Engineer: The target is a DUF488 domain-containing protein from Nitrospirota, possibly just one domain of it. The binder is a nanobody, numbered sequentially along its chain rather than by an antibody scheme.

Target: MRLITRSFDNIPPEDQGYTVYAISTTKPQRYRDVTILWLFVPTYDAQIEYNKTKDSNKLNERMITILKHRASAIEDWVKSNSNAKICLVCWENLASCHRKLVADAIREAGEKAGVSVIVDIG

Starting nanobody: QVQLVETGGGLVQPGGSLRLSCTASGFISSNAVITWYRQAPGKQRELVAVIIGSNAETNYTDSVRGRFTISRDNTKNMVYLQMNSLKPEDTAVYYCNVQVGDSWGQGTQVTVSS

Where does it sit?

Analyst: On the target's loop around Trp38 and the nearby helical surface bearing Tyr44, Arg70 and Asp76. Every structure and outcome here is computed, with no experimental check.

Engineer: One mutant has serine in place of Asn31 and isoleucine in place of Val33 in CDR1, plus arginine in place of Glu57 and leucine in place of Asn59 in CDR2. On the target, Asn31 touches Ser72 and Ala73, Val33 touches Trp38 and Leu39, Glu57 pairs with Arg70, and Asn59 meets Trp38. How does it fare?

Analyst: The calculation strongly disfavors it and finds no reliable pose. Losing the salt bridge could matter, but the mutations cannot be separated here.

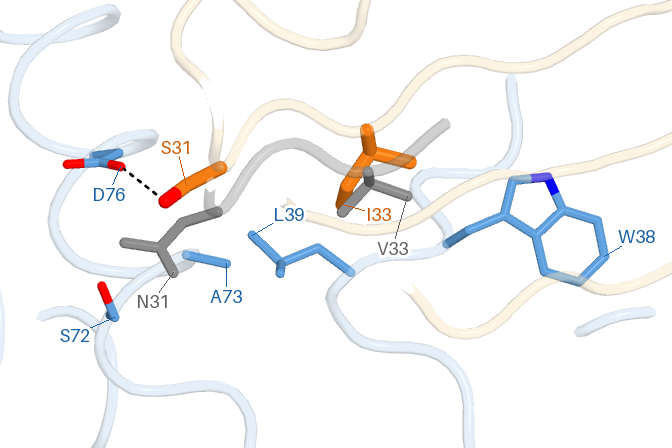
Serine in place of Asn31 and isoleucine in place of Val33 near target Trp38, Leu39 and Ser72, with old side chains gray, new ones orange and target residues blue. In every panel, a dashed line is a polar contact in that particular model; the discussion ignores those that don't recur across predictions.

Engineer: What about arginine in place of Glu57, the partner of target Arg70, with phenylalanine in place of Asn59, against target Trp38?

Analyst: It is far less likely to bind, by the model, and its placement is uncertain. Both mutants so far put a positive charge opposite Arg70, which makes repulsion a suspect.

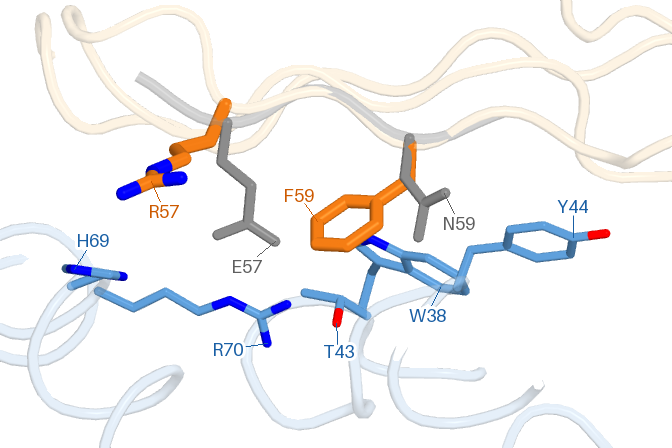
Phenylalanine in place of Asn59 and arginine in place of Glu57, overlaid on the earlier pose near target Trp38 and Arg70.

Engineer: Take tyrosine in place of Asn59, again at target Trp38, and proline in place of Val100, a CDR3 residue grazing target Ser80.

Analyst: That is favored by the calculation and becomes the current lead. Tyr59 reaches the target's Thr25 and Tyr44 as well as Trp38, while Pro100 rests on its Trp77 and Ser80. The nanobody's Asn31 gains a hydrogen bond to target Ser72, though its Ile52, Asp62 and Gln99 lose interactions. Broader packing may outweigh those losses, but neither mutation can be credited alone.

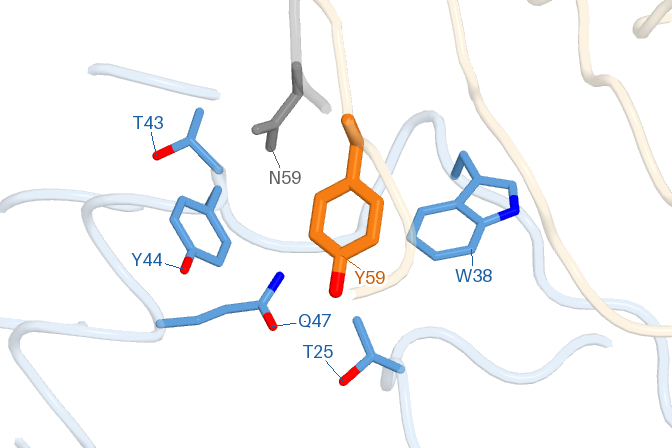
Tyrosine in place of Asn59, with target Thr25, Trp38 and Tyr44.

Engineer: And asparagine in place of Gln99 in CDR3? The glutamine now only brushes target Tyr21 and the stretch from Thr35 to Trp38.

Analyst: This is expected to be a stronger binder, so it takes over as the current lead. Asn99 makes no consistent contact, but the pose shifts. Pro100 leaves the target's Ser80 and gains its Tyr21 and Leu37, and the nanobody's Ile52 regains target Arg70. The shorter amide may let its neighbors settle better.

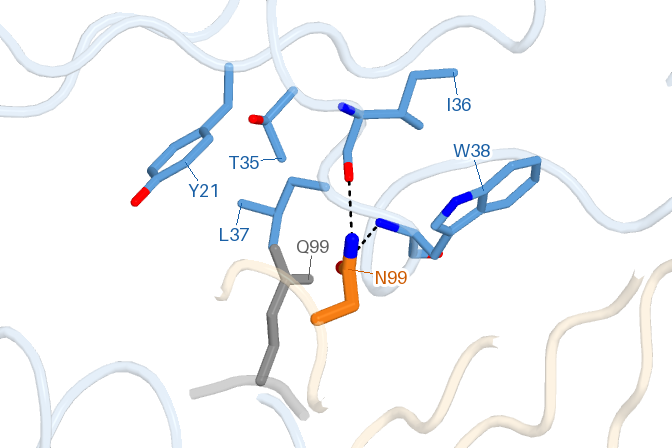
Asparagine in place of Gln99, with target Tyr21 and Thr35 through Trp38.

Engineer: What does threonine in place of Gly101 do? That CDR3 glycine has no regular partner on the target.

Analyst: It is predicted to diminish binding sharply. Threonine finds no partner either, and the pose moves. Contacts don't explain this, though CDR3 may need a backbone shape that glycine adopts more easily.

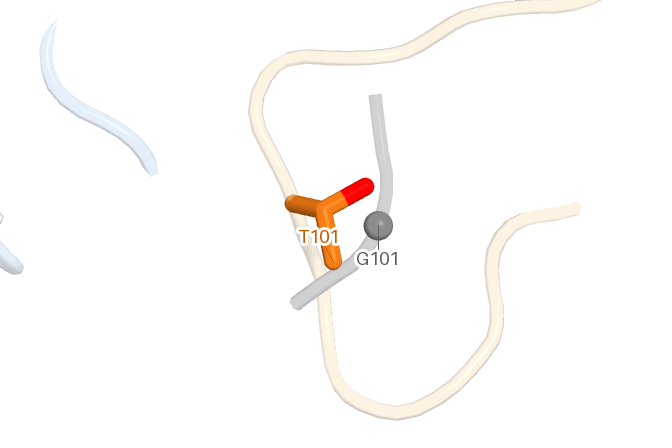
Threonine in place of Gly101, with no target residue close enough to draw.

Engineer: Consider methionine in place of Asn31, which now lies against target Ser72 and Asp76, with tyrosine in place of Asp102, a CDR3 residue without lasting contact.

Analyst: The pair is heavily disfavored by the calculation, with no dependable pose. Methionine may suit that polar patch poorly, but either mutation could be responsible.

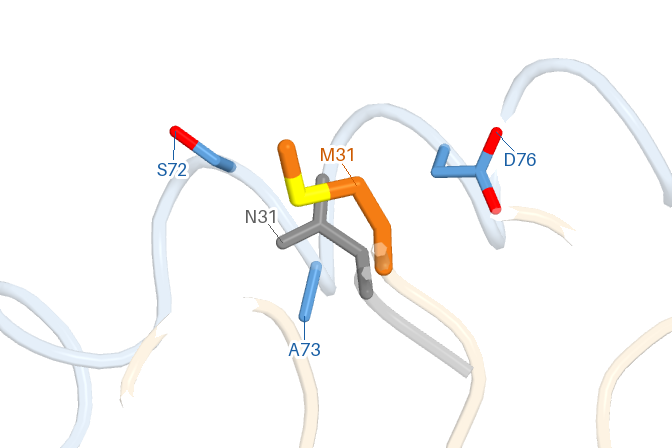
Methionine in place of Asn31, with target Ser72, Ala73 and Asp76.

Engineer: How about asparagine in place of Ile52 in CDR2, where the isoleucine leans on target Arg70?

Analyst: The model makes binding much less likely and cannot place the nanobody with confidence. Arginine has a long hydrocarbon stem, which probably packs better against isoleucine than against a polar amide.

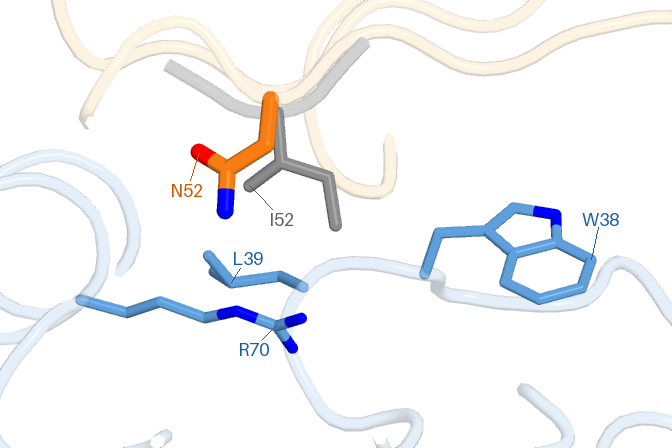
Asparagine in place of Ile52, with target Trp38, Leu39 and Arg70.

Engineer: Suppose we have leucine in place of Asp102, which has no stable hold on the target.

Analyst: Expect a much weaker binder. Leucine makes no steady contact, while the nanobody's Asn31 loses target Asp76 and its Pro100 loses target Tyr21. The effect looks indirect, perhaps through the shape of CDR3.

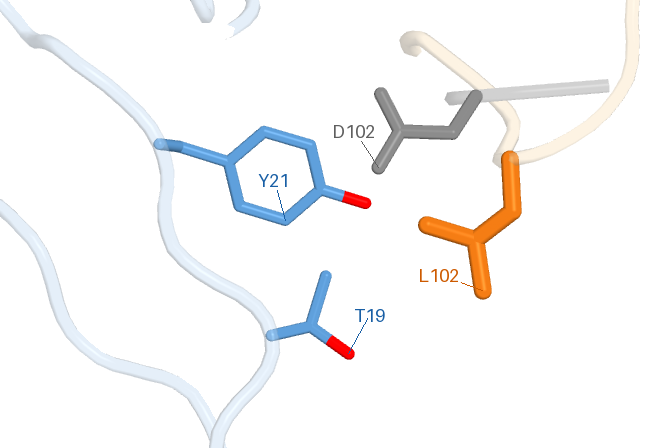
Leucine in place of Asp102, with the old binder overlaid on the new pose near target Thr19 and Tyr21.

Engineer: What of arginine in place of Glu57 by itself, at the salt bridge with target Arg70?

Analyst: It is strongly disfavored by the calculation, and no convincing pose emerges. Replacing attraction with like charges is the probable cause. This mutation could account for both earlier results that included it, so those say little about their other mutations.

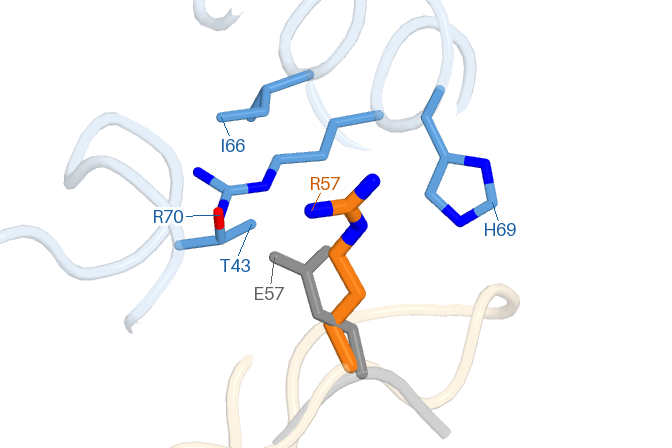
Arginine in place of Glu57, overlaid on the earlier pose near target His69 and Arg70.

Engineer: Another mutant restores starting residues, with asparagine in place of Tyr59 and glutamine in place of Asn99. Tyr59 lies on target Trp38, and Asn99 has no steady partner.

Analyst: Together they are predicted to diminish binding greatly. In a shifted pose, Asn59 touches the target's Trp38 and Thr43, and Gln99 its Leu37. The nanobody's Asn55 hydrogen-bonds to the backbone of target His69, but Pro100 trades the target's Tyr21 and Leu37 for Ser80. That lost hydrophobic packing may outweigh the additions.

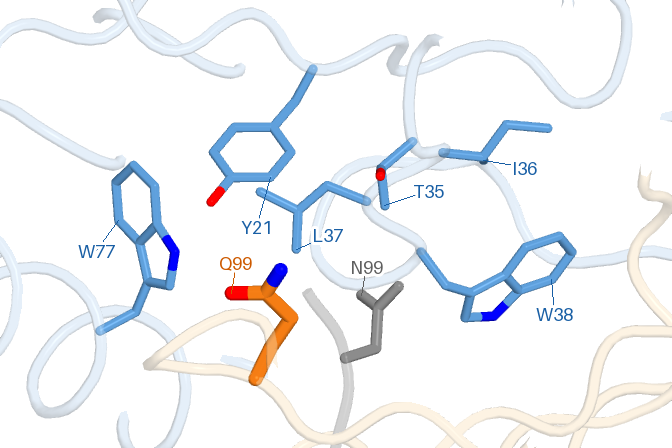
Glutamine in place of Asn99, with target Tyr21, Leu37, Trp38 and Trp77.

Engineer: And tyrosine in place of Asp102 alone, where the aspartate engages nothing consistently?

Analyst: Binding is far less likely, by the model. Tyrosine finds no steady partner, the pose changes, and Pro100 again swaps the target's Tyr21 and Leu37 for Ser80. Taken with the leucine result, this suggests that a small, charged residue here helps position CDR3.

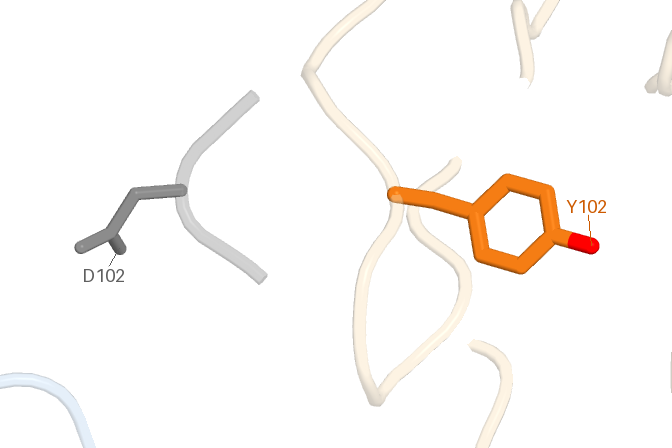
Tyrosine in place of Asp102, with the old binder overlaid on the new pose and no target residue close enough to draw.

Engineer: What happens with alanine in place of Pro100, which sits against target Tyr21 and Leu37?

Analyst: The mutant is expected to be a far weaker binder. Yet alanine keeps both contacts and adds a backbone hydrogen bond to Tyr21, while the nanobody's framework Leu47 moves from target Trp38 to Ile36. The contacts give no clear explanation, though alanine may simply fill too little space.

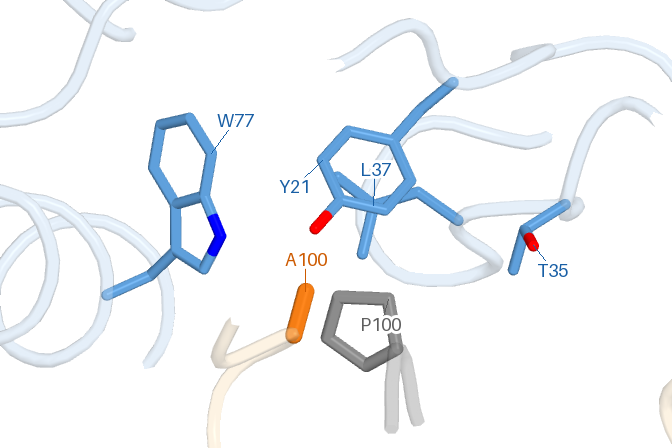
Alanine in place of Pro100, with target Tyr21, Leu37 and Trp77.

Engineer: Then phenylalanine in place of Asn99, which has no persistent contact in the current lead?

Analyst: The calculation disfavors it by a wide margin and gives no trustworthy pose. Since asparagine also outdoes the longer glutamine, room here may be limited.

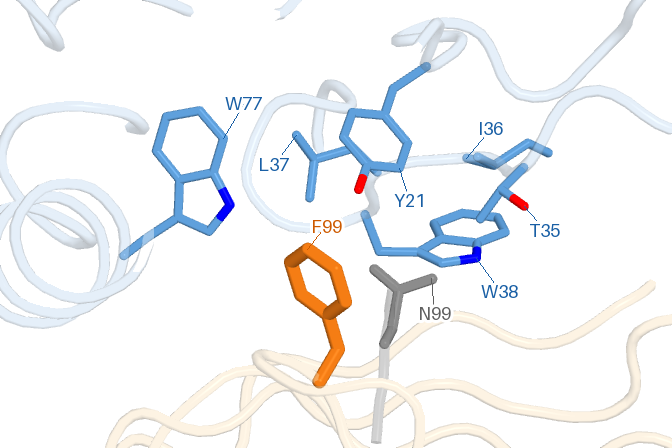
Phenylalanine in place of Asn99, overlaid on the earlier pose near target Tyr21, Leu37 and Trp38.

Engineer: Take alanine in place of Ser29, the CDR1 residue hydrogen-bonded to target Asp76, with tyrosine in place of Asp102, which lacks a regular partner.

Analyst: That is predicted to diminish binding severely, leaving the pose unresolved. Alanine lacks serine's hydroxyl, but Tyr102 is already costly alone, so the value of that bond remains unknown.

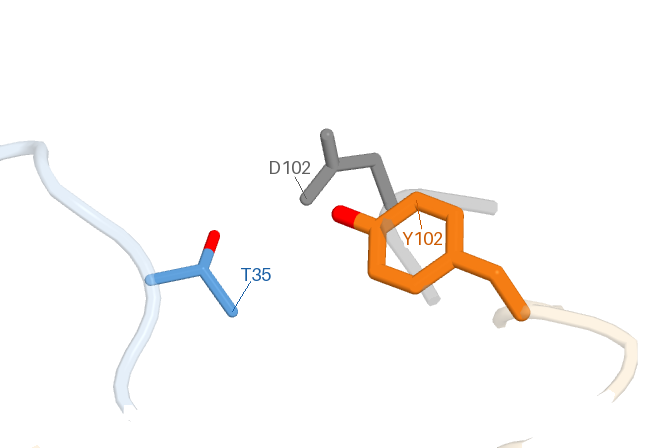
Tyrosine in place of Asp102, overlaid on the earlier pose near target Thr35.

Engineer: How does valine in place of Tyr59 fare with serine in place of Asn99? The tyrosine covers target Trp38, and the asparagine has no fixed partner.

Analyst: This mutant is much less likely to bind, by the model, and has no credible placement. Valine may be too short to cover the tryptophan, although serine's share cannot be separated out.

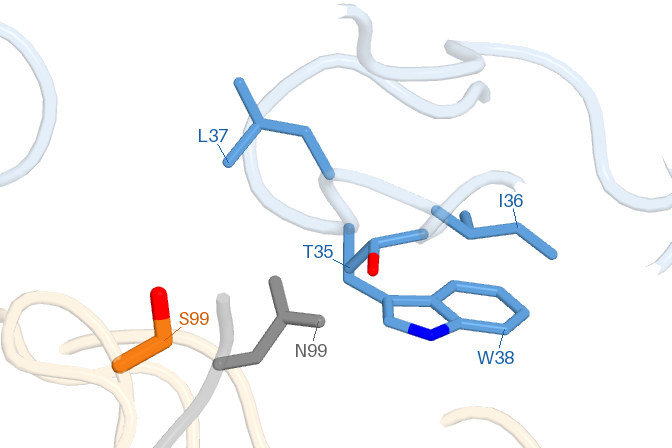
Serine in place of Asn99, overlaid on the earlier pose near target Thr35 through Trp38.

Engineer: Now arginine in place of Ser30 and leucine in place of Ile34 in CDR1, phenylalanine in place of Asn55 in CDR2, and tyrosine in place of Pro100. Only the proline has steady contacts, with target Tyr21 and Leu37.

Analyst: The combination is predicted to boost binding and becomes the current lead. The pose shifts, and Tyr100 spreads over the target's Tyr21, Thr35, Ile36 and Leu37. It hydrogen-bonds to the backbone of target Ile36 and Trp38, and through its own backbone to Tyr21. Phe55 meets target His69, and Tyr59 gains a hydrogen bond to target Arg70, while the nanobody's Leu47 loses target Trp38. Arg30 and Leu34 make no steady contact. The new aromatic rings plausibly help, but no mutation is isolated.

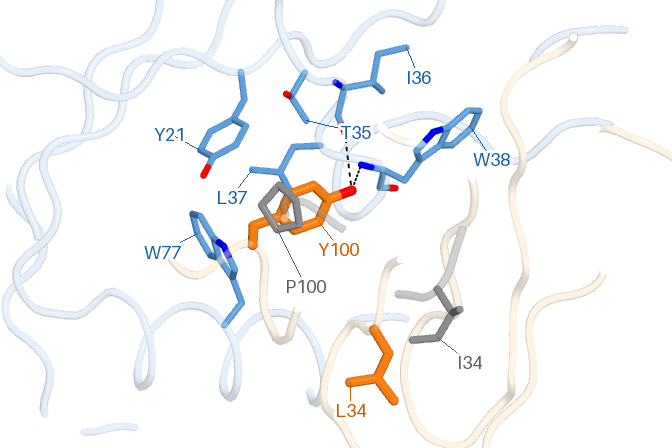
Tyrosine in place of Pro100 and leucine in place of Ile34, with target Tyr21 and Thr35 through Trp38.

Engineer: What about leucine in place of Tyr59? The tyrosine now touches target Trp38, Thr43 and Tyr44 and hydrogen-bonds to Arg70.

Analyst: It is expected to be a much weaker binder. Leucine keeps only Trp38. The nanobody's Leu47 returns to that tryptophan, but its Tyr100 loses packing against target Ile36. Tyrosine's reach and hydroxyl apparently supply what an aliphatic side chain cannot.

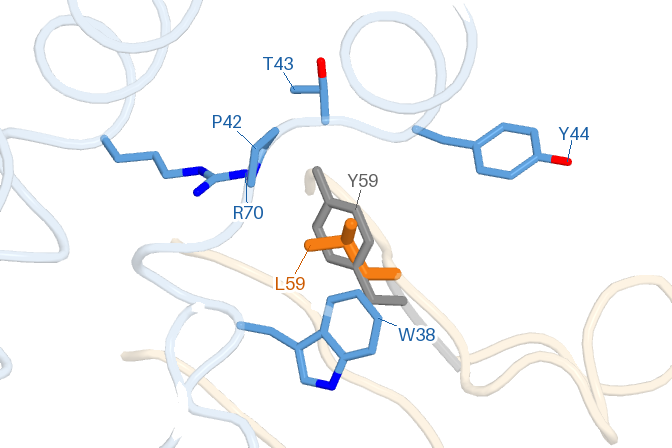
Leucine in place of Tyr59, with target Trp38, Thr43, Tyr44 and Arg70.

Engineer: Which design is best overall?

Analyst: The current lead, carrying Arg30, Leu34, Phe55, Tyr59, Asn99 and Tyr100. The calculation favors it far above the start and is confident in its interface.

Its sequence: QVQLVETGGGLVQPGGSLRLSCTASGFISRNAVLTWYRQAPGKQRELVAVIIGSFAETYYTDSVRGRFTISRDNTKNMVYLQMNSLKPEDTAVYYCNVNYGDSWGQGTQVTVSS

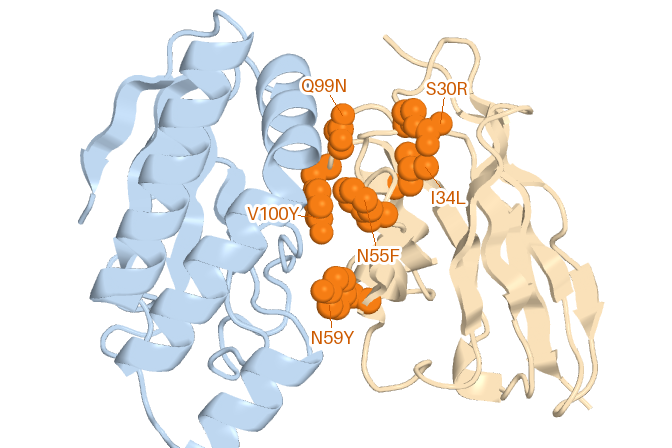
The whole final complex, with the target pale blue, the binder pale orange and side chains that differ from the start as orange spheres.

Engineer: So what does this target want from a binder?

Analyst: The predictions favor a CDR2 fitted around the target's Arg70 and Trp38, with a negative charge at 57, a hydrophobic side chain at 52 and tyrosine at 59. In CDR3 they favor a compact amide at 99, which in the best design hydrogen-bonds to target Asp76 and Ser80.

With less direct support, they favor tyrosine at 100 along the target's Tyr21 and Thr35 to Trp38, phenylalanine at 55 against its His69, and polar residues at 29 and 31 facing its Asp76.

They argue against arginine at 57, asparagine at 52, leucine at 59, phenylalanine at 99 and alanine at 100. They also favor keeping the nanobody's Gly101 and Asp102, where every tested replacement is costly even though neither residue steadily touches the target.